Student: The target is deoxyuridine 5'-triphosphate nucleotidohydrolase, with this sequence: METLRVRVRRGVEASDLPLPEPASEHASGADLRSSEAGILQPGEIRAFGTGLSVEIPPGYEFQVRPRSGLALKSGVTVLNTPGTIDADYRGEIRVILYNASRVPFEVRRGDRVAQLVLAPVVRALWDEAECLEETSRQEGGFGSTGVR

The starting design is a 74-residue minibinder: GEEELSEEDLEGVREFARAFAEAVAEENGKDEEKLEEAAREMLAILERHGAFDSEEIAERYMEIYIEEAKKVAQ

Here is the predicted structure of the unmutated complex.
């Protein structure tokens, strides 16, 4: 796994929180903690601050993705996943949480509410064609060949 | 990142699945079909948001939610 150095600024609201750590030895994502507390009512959408700002190297982006454990144990996910953070963004990383369940969820300061994934970015140059080659999938998409 | 499934993790999922079913039942009654439908709807939202790391894990959790819904309906 290739690694890159990313400069990070920690605001006062997160000064005593650890920086994001890998979720596991092989994980591409690092656990991202909320610097705020609050109760997320059923159906509620709310942004939570992290107190972190980053300097992403050109050619890369950060993505804010849900944690499967949080989703399964509380019905809470990241609304706009993957939440893209462009390389020139210097603002606070914020996590937009959505409570898809019927049970209120308490976010405590320091809770791991999302994961942060560093990914390379490739820009498409369009090569317009009149026809596209057929595949075993054709026009299926969305689970036509597998995941459910 | 994916967290490993442990006995403690599974117990936490089971506990929440029951709390979810009970919350739905409080509003809509103990209709088994409605409880199962609510669980499927929530998990479908979570799936669309990429919350599951594999199909096997997603199916295991769906089964847990359906099982708890049936227990609450009884």
């Amino acid at each position: 796994m290739e690694t890159l150095r990313v400069r990070v600024r920690r605001g006062v609201e997160a000064s005593d929180l650890p920086l994001p750590e890998p979720a596991s030895e092989h994980a591409s994502g690092a656990d991202l903690r909320s610097s705020e507390a609050g109760i997320l009512q059923p159906g509620e959408i709310r942004a939570f601050g992290t107190g972190l700002s980053v300097e992403i190297p050109p050619g890369y982006e950060f993505q804010v993705r849900p944690r499967s454990g949080l989703a399964l144990k509380s019905g809470v996910t990241v609304l706009n996943t993957p939440g893209t953070i462009d390389a020139d963004y210097r603002g606070e990383i914020r996590v937009i949480l959505y409570n898809a369940s019927r049970v209120p969820f308490e976010v405590r300061r320091g809770d791991r509410v999302a994961q942060l994934v560093l990914a390379p970015v490739v820009r498409a140059l369009w090569d317009e064609a009149e026809c596209l080659e057929e595949t075993s999938r054709q026009e299926g998409g969305f689970g036509s060949t597998g995941v459910r | 990142g994916e967290e490993e499934l442990s006995e403690e993790d599974l117990e936490g999922v089971r506990e929440f699945a029951r709390a979810f079913a009970e919350a739905v039942a409080e509003e809509n009654g103990k209709d088994e079909e409605k409880l199962e439908e609510a669980a499927r709807e929530m998990l479908a939202i979570l799936e669309r948001h990429g919350a599951f790391d594999s199909e096997e894990i997603a199916e295991r959790y769906m089964e847990i939610y359906i099982e708890e819904a049936k227990k609450v309906a009884q």

How does it sit on the target?

Tutor: Every structure and binding outcome here is a computational prediction, not a measurement. The binder has three helices. From the first, Asp9 and Glu27 form salt bridges with target Lys73 and Arg102, while Phe16 and Phe20 lie around target Ser101. From the second, Met42, Ile45, Leu46 and His49 cover a surface that includes target Ala71, Thr77, Tyr98 and Ala100. Loop residue Phe52 and the third helix's Tyr61 and Tyr65 meet target Leu72.

Student: The first round replaces binder Glu47, on helix 2, which has no steady target contact. Is E47Y something I'd regret ordering, binding-wise?

Tutor: Not really; predicted binding is about the same. The tyrosine reaches target Phe142, but binder His49 loses contacts with target Val78 and Thr81, perhaps cancelling the gain. The start remains our working design, the one each replacement is made on and compared with.

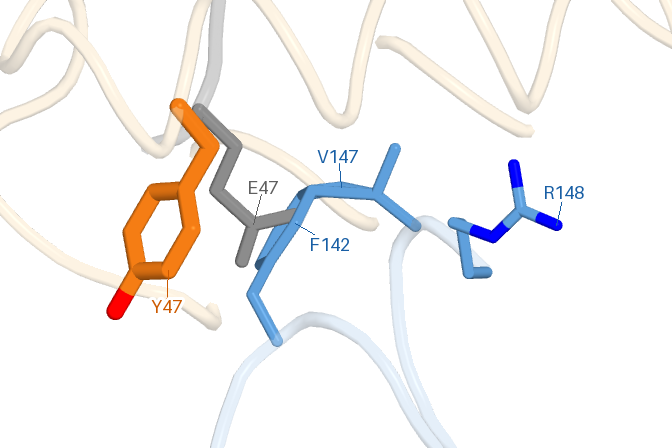
E47Y near target Phe142, with the old side chain gray, the new one orange and target residues blue. Here and below, any dashes link polar atoms that lie close in one sampled model; the text goes by what most predictions agree on, which may be fewer bonds.

Student: Binder Leu46, on helix 2, rests against target Ala71, Gly75 and Thr77. Can you tell me whether L46Q improves or worsens binding?

Tutor: It worsens predicted binding greatly, and no reliable pose emerges. A polar amide probably suits this small, greasy patch poorly.

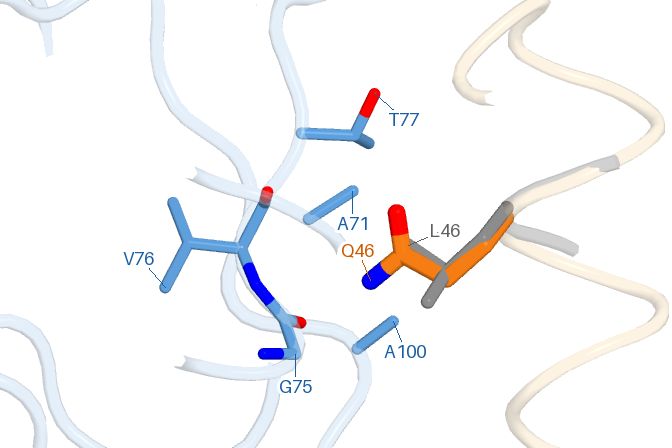
L46Q beside target Ala71, Gly75 and Thr77.

Student: Binder Phe20, on helix 1, lies against target Ser101 and Arg102. What's the binding outcome of F20A?

Tutor: No meaningful shift is predicted. Alanine only grazes target Val103, so the ring seems dispensable here. The working design stays as it is.

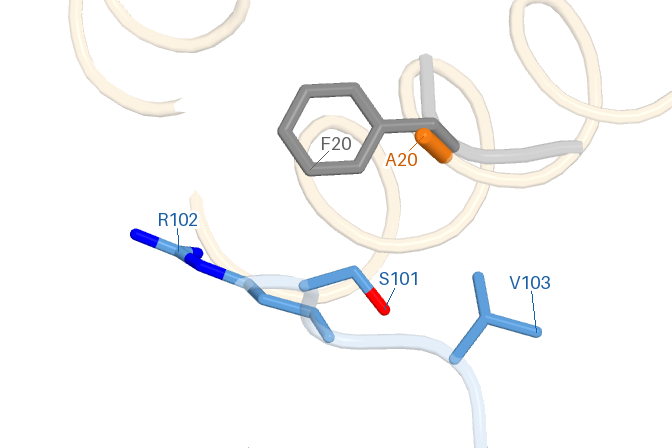
F20A with target Ser101, Arg102 and Val103.

Student: Besides Phe20, this round changes binder Phe16, which touches target Lys73, Ser74, Gly75, Ser101 and Val103, and binder Tyr65, which hydrogen-bonds to target Leu72's backbone. Any binding penalty from F16H/F20Y/Y65W?

Tutor: None; it's a predicted bonus, and this becomes the working design. His16 hydrogen-bonds to target Ser101 and the backbones of Lys73 and Ser74. Tyr20 packs as before, and Trp65 has no steady contact. Histidine may suit this polar spot by combining a flat ring with hydrogen bonding, but no single replacement can take the credit.

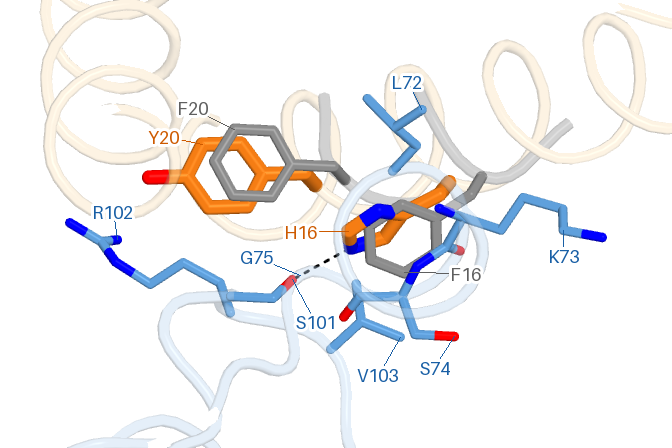
F16H and F20Y with target Lys73, Ser74, Ser101 and Arg102.

Student: Binder Met42, on helix 2, sits against target Ala100. Is M42V an upgrade?

Tutor: No, a large predicted downgrade, with no trustworthy placement of the binder. Valine is shorter and branches near the backbone, so it may both fall short of the target and destabilize the helix.

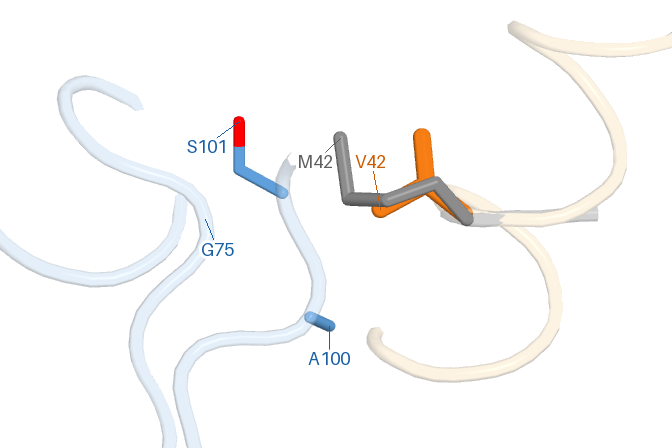
M42V near target Gly75, Ala100 and Ser101.

Student: Binder Ala23, on helix 1, just brushes target Arg102 in the working design. Would I regret ordering A23S?

Tutor: Probably; predicted binding gets worse. Ser23 packs against that arginine and hydrogen-bonds to it through both side chain and backbone, so the contacts don't explain the loss.

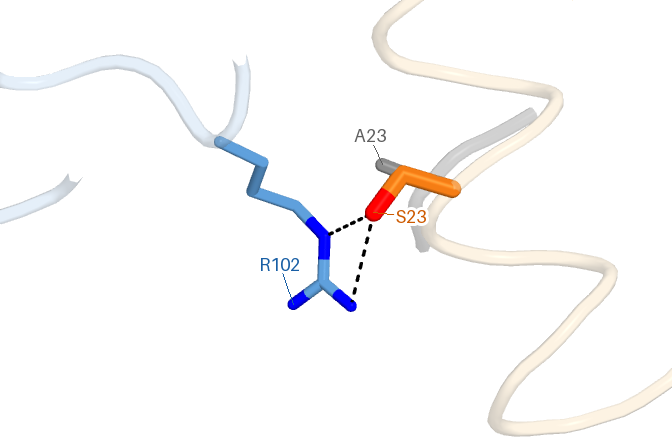
A23S beside target Arg102.

Student: Back to binder Leu46, against target Ala71, Gly75 and Thr77. Does L46Y improve or worsen binding?

Tutor: It worsens it sharply in the prediction. Tyrosine hydrogen-bonds to the backbones of target Ala71 and Leu72, but binder His16 and His49 each lose a hydrogen bond to the target's backbone. Together with the glutamine result, this suggests the site needs something nonpolar and about leucine's size.

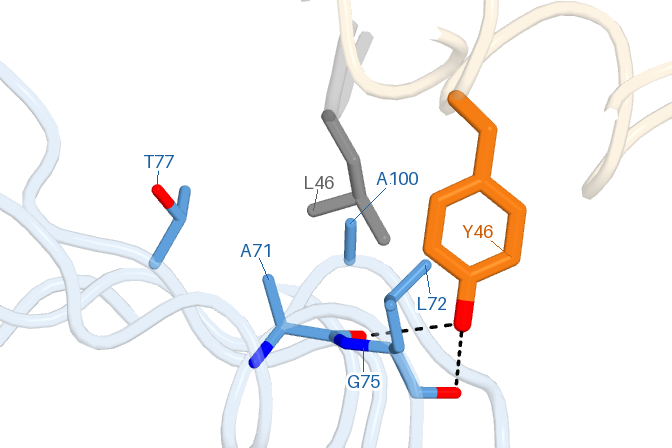
L46Y with target Ala71, Leu72, Gly75 and Thr77.

Student: Binder Glu27, on helix 1, makes a salt bridge with target Arg102. What's the binding outcome of E27S?

Tutor: A predicted reduction. Serine makes no lasting target contact, and binder His16 and His49 lose some of theirs. The likely cause is that the arginine has lost its negatively charged partner.

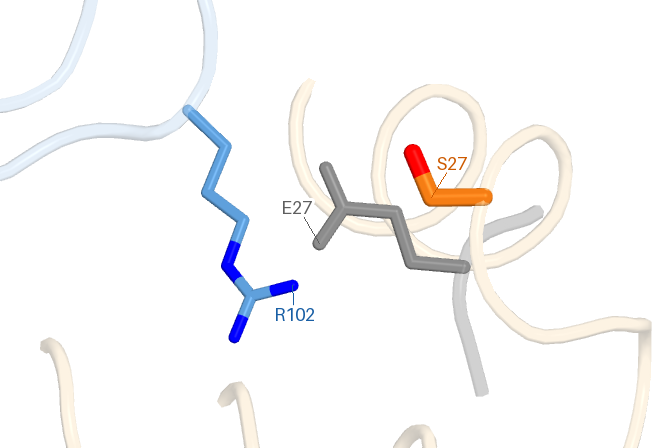
E27S near target Arg102.

Student: Binder His49, on helix 2, touches target Thr77, Leu79 and Thr81 and hydrogen-bonds to the backbone of Val78. Any binding penalty from H49N?

Tutor: Yes, a predicted penalty. Asparagine only skims target Thr77. It can form hydrogen bonds too, but apparently lacks the ring's reach and packing surface.

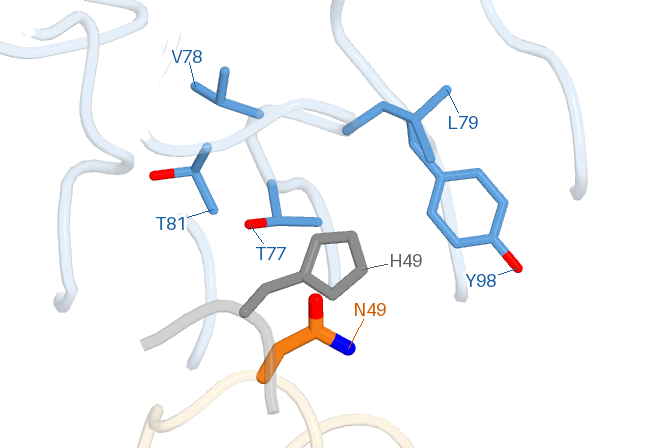
H49N with target Thr77, Val78, Leu79 and Thr81.

Student: Binder Glu2, in the opening loop, hardly touches target Ser68. Is E2D an upgrade?

Tutor: No, a predicted downgrade. Aspartate keeps the charge and has no steady target contact. Losing so faint a touch doesn't really explain the result.

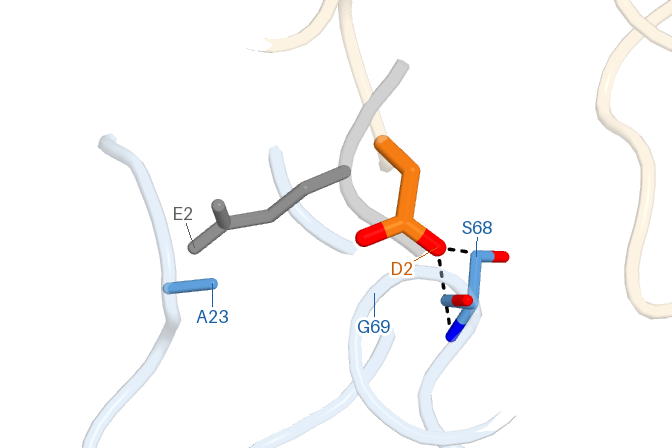
E2D near target Ser68 and Gly69.

Student: Binder Ala21, on helix 1, has no steady contact with the target. Is A21Y something I'd regret ordering?

Tutor: No, it improves predicted binding and joins the working design. Tyr21 has no steady contact either. Elsewhere, binder Met42 gains packing with target Ser101 and binder Tyr61 bonds to target Leu72's backbone, while binder His16 loses its bond to target Lys73. The benefit may be indirect, through how the helices settle.

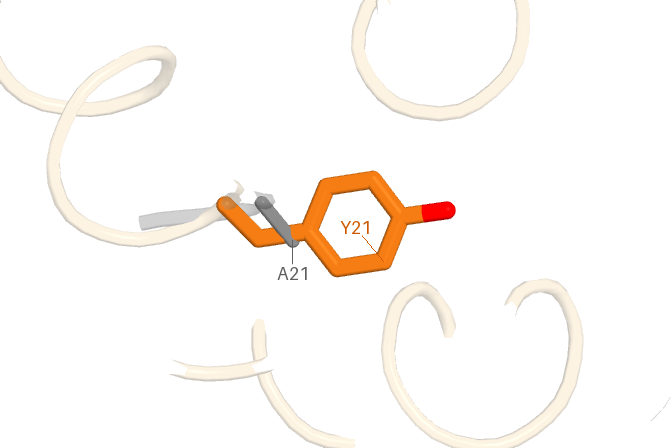
A21Y, with no target residue close enough to be drawn.

Student: Binder Val13, on helix 1, leans on target Leu72. Can you tell me whether V13L improves or worsens binding?

Tutor: It worsens predicted binding severely, leaving the binder's position uncertain. Both side chains are nonpolar, so leucine's extra length or different shape is the likely trouble.

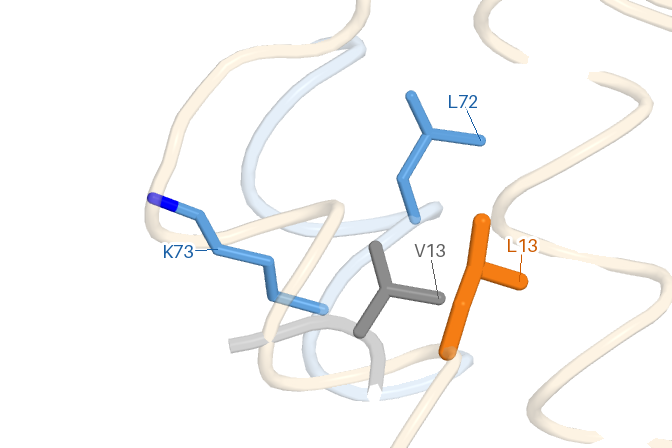
V13L laid onto the earlier design's pose, beside target Leu72 and Lys73.

Student: Binder His16 hydrogen-bonds to target Ser74 and Ser101 and touches Lys73 and Val103. Binder Met42 meets target Ala100 and Ser101, and binder Phe52 meets target Leu72. What's the outcome of H16Q/M42L/F52I?

Tutor: A large reduction in predicted binding. Gln16 keeps the hydrogen bonds but loses target Val103, Leu42 keeps only target Ala100, and Ile52 still meets target Leu72. Thinner packing may add up, though the three effects can't be separated.

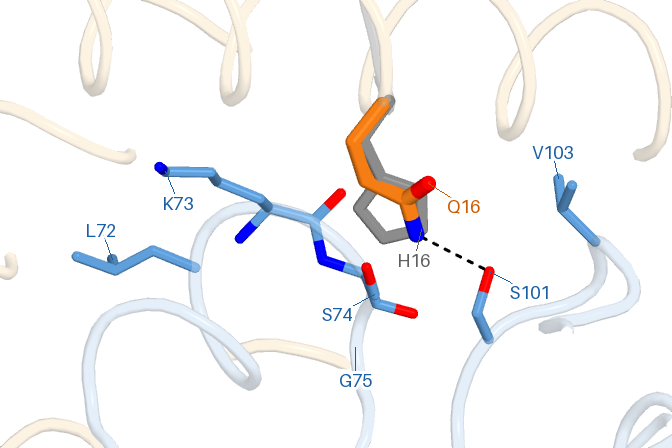
H16Q with target Lys73, Ser74, Ser101 and Val103.

Student: Binder Ala51, in the loop after helix 2, lightly touches target Ser68, Ala71 and Leu72. Any binding penalty from A51W?

Tutor: Yes, a heavy predicted penalty, and no dependable pose. There is probably too little room between loop and target for tryptophan's double ring.

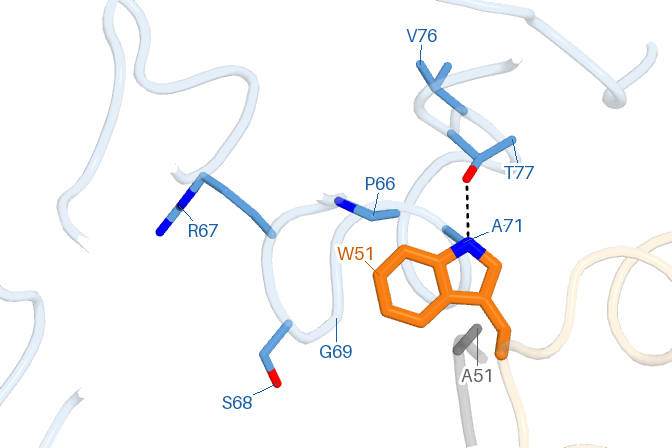
A51W near target Pro66, Ser68 and Ala71.

Student: Binder His16 sits among target Lys73, Ser74, Ser101 and Val103, and binder Tyr20 and Val24 both touch target Arg102. Is H16N/Y20F/V24F an upgrade?

Tutor: No, a steep computed downgrade. Asn16 bonds to the backbones of target Leu72 and Lys73 but lets go of Ser101 and Val103. Both phenylalanines meet target Arg102, whose salt bridge with binder Glu27 disappears. Either loss could matter, and this round isolates neither.

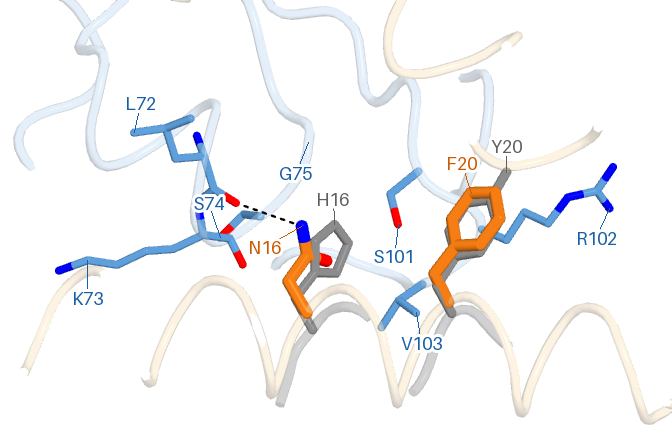
H16N and Y20F with target Leu72, Lys73, Ser101 and Arg102.

Student: The binder's loop residue Phe52 rests on target Leu72. Would I regret ordering F52E?

Tutor: Probably; predicted binding gets far worse, with no convincing arrangement of the complex. A charged carboxylate is presumably a poor cover for a greasy leucine.

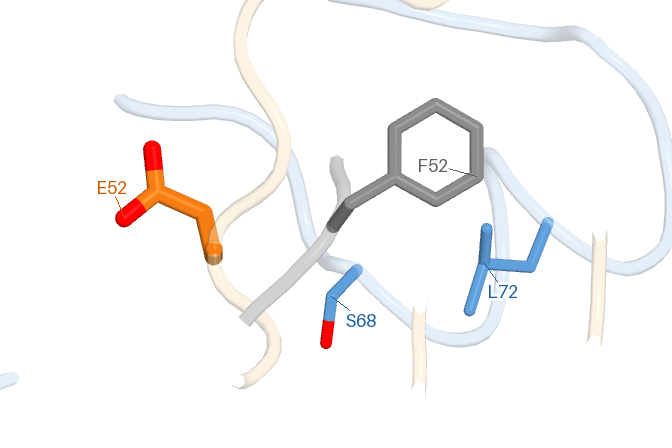
F52E laid onto the earlier design's pose, near target Ser68 and Leu72.

Student: Binder Ile45, on helix 2, contacts target Tyr98 and Ala100. Does I45K improve or worsen binding?

Tutor: It worsens it, as modelled. Lysine reaches the same residues, but binder His49 loses its hydrogen bonds to target Thr77 and Val78. A charge on this largely nonpolar patch may disturb the neighbouring fit.

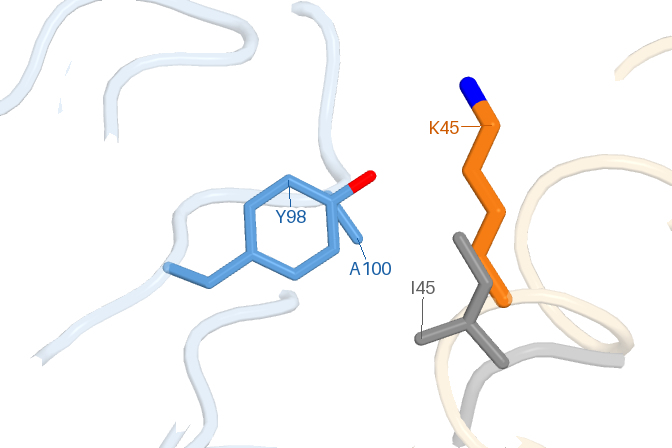
I45K beside target Tyr98 and Ala100.

Student: Binder Asn28, on helix 1, makes no consistent target contact. What's the binding outcome of N28E?

Tutor: A predicted improvement, carried into the working design. Glu28 takes over the salt bridge with target Arg102 from binder Glu27. Since one bridge replaces another, position 28 may simply offer the charge at a better angle.

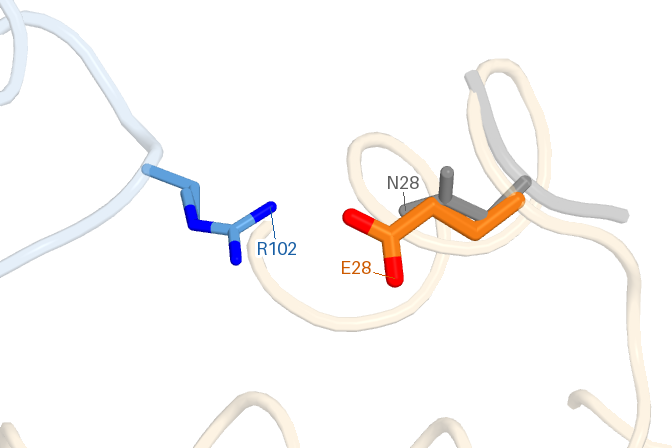
N28E near target Arg102.

Student: Binder Tyr20 touches target Ser101 and Arg102, binder Met42 touches target Ala100 and Ser101, and the binder's loop residue Gly50 grazes target Ser68. Any binding penalty from Y20L/M42I/G50H?

Tutor: Yes, a large predicted one. Leu20 keeps only target Arg102, Ile42 keeps both partners, and His50 brushes target Pro66 and Thr81. Binder His49 loses its hydrogen bond to target Thr77 and its packing against Thr81. Losing glycine's flexibility or adding a valine-like branch at 42 could contribute, but neither is isolated.

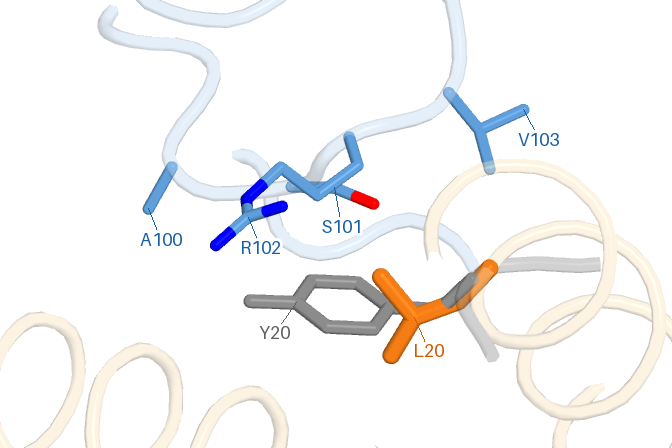
Y20L with target Ser101, Arg102 and Val103.

Student: Which design comes out best overall?

Tutor: The one carrying F16H/F20Y/A21Y/N28E/Y65W, which has a confidently modelled interface and is predicted to bind far better than the start. Its sequence is: GEEELSEEDLEGVREHARAYYEAVAEEEGKDEEKLEEAAREMLAILERHGAFDSEEIAERYMEIWIEEAKKVAQ

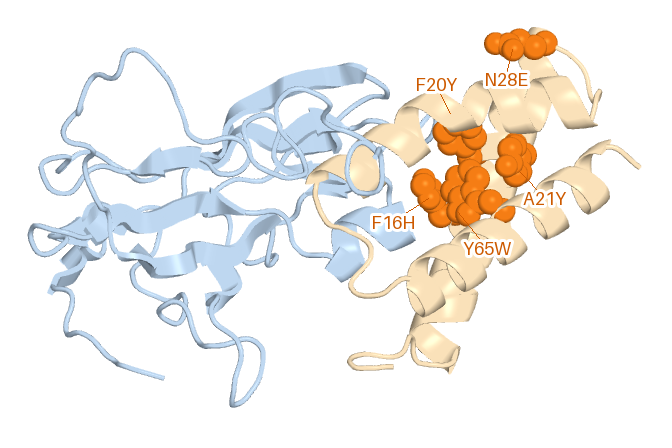
The whole final complex, with the target pale blue, the binder pale orange and side chains that differ from the start as orange spheres.

Student: So what does this target want from a binder?

Tutor: The predictions favor a closely fitted nonpolar centre. That means binder Leu46 against target Ala71, binder Met42 against target Ala100 and Ser101, binder Ile45 against target Tyr98, and binder Val13, Phe52 and Tyr61 around target Leu72.

Around that centre, they favor polar rings that both pack and hydrogen-bond. Binder His49 does this at target Thr77 and Val78, and binder His16 at target Ser74 and Ser101, although position 16 only ever changes alongside others. They also favor an acidic partner for target Arg102, best supplied here by binder Glu28. Binder Asp9 pairs with target Lys73, but its importance is untested. Tyrosine at binder position 21 appears to help indirectly, while the ring at 20 looks dispensable, at least in the starting design.

They disfavor polar or charged replacements at binder positions 45, 46 and 52, extra bulk at 13, 46 and 51, and shorter side chains at 42 and 49. Nor do new hydrogen bonds guarantee a gain: binder Ser23 and Tyr46 both make them, and both lower predicted binding.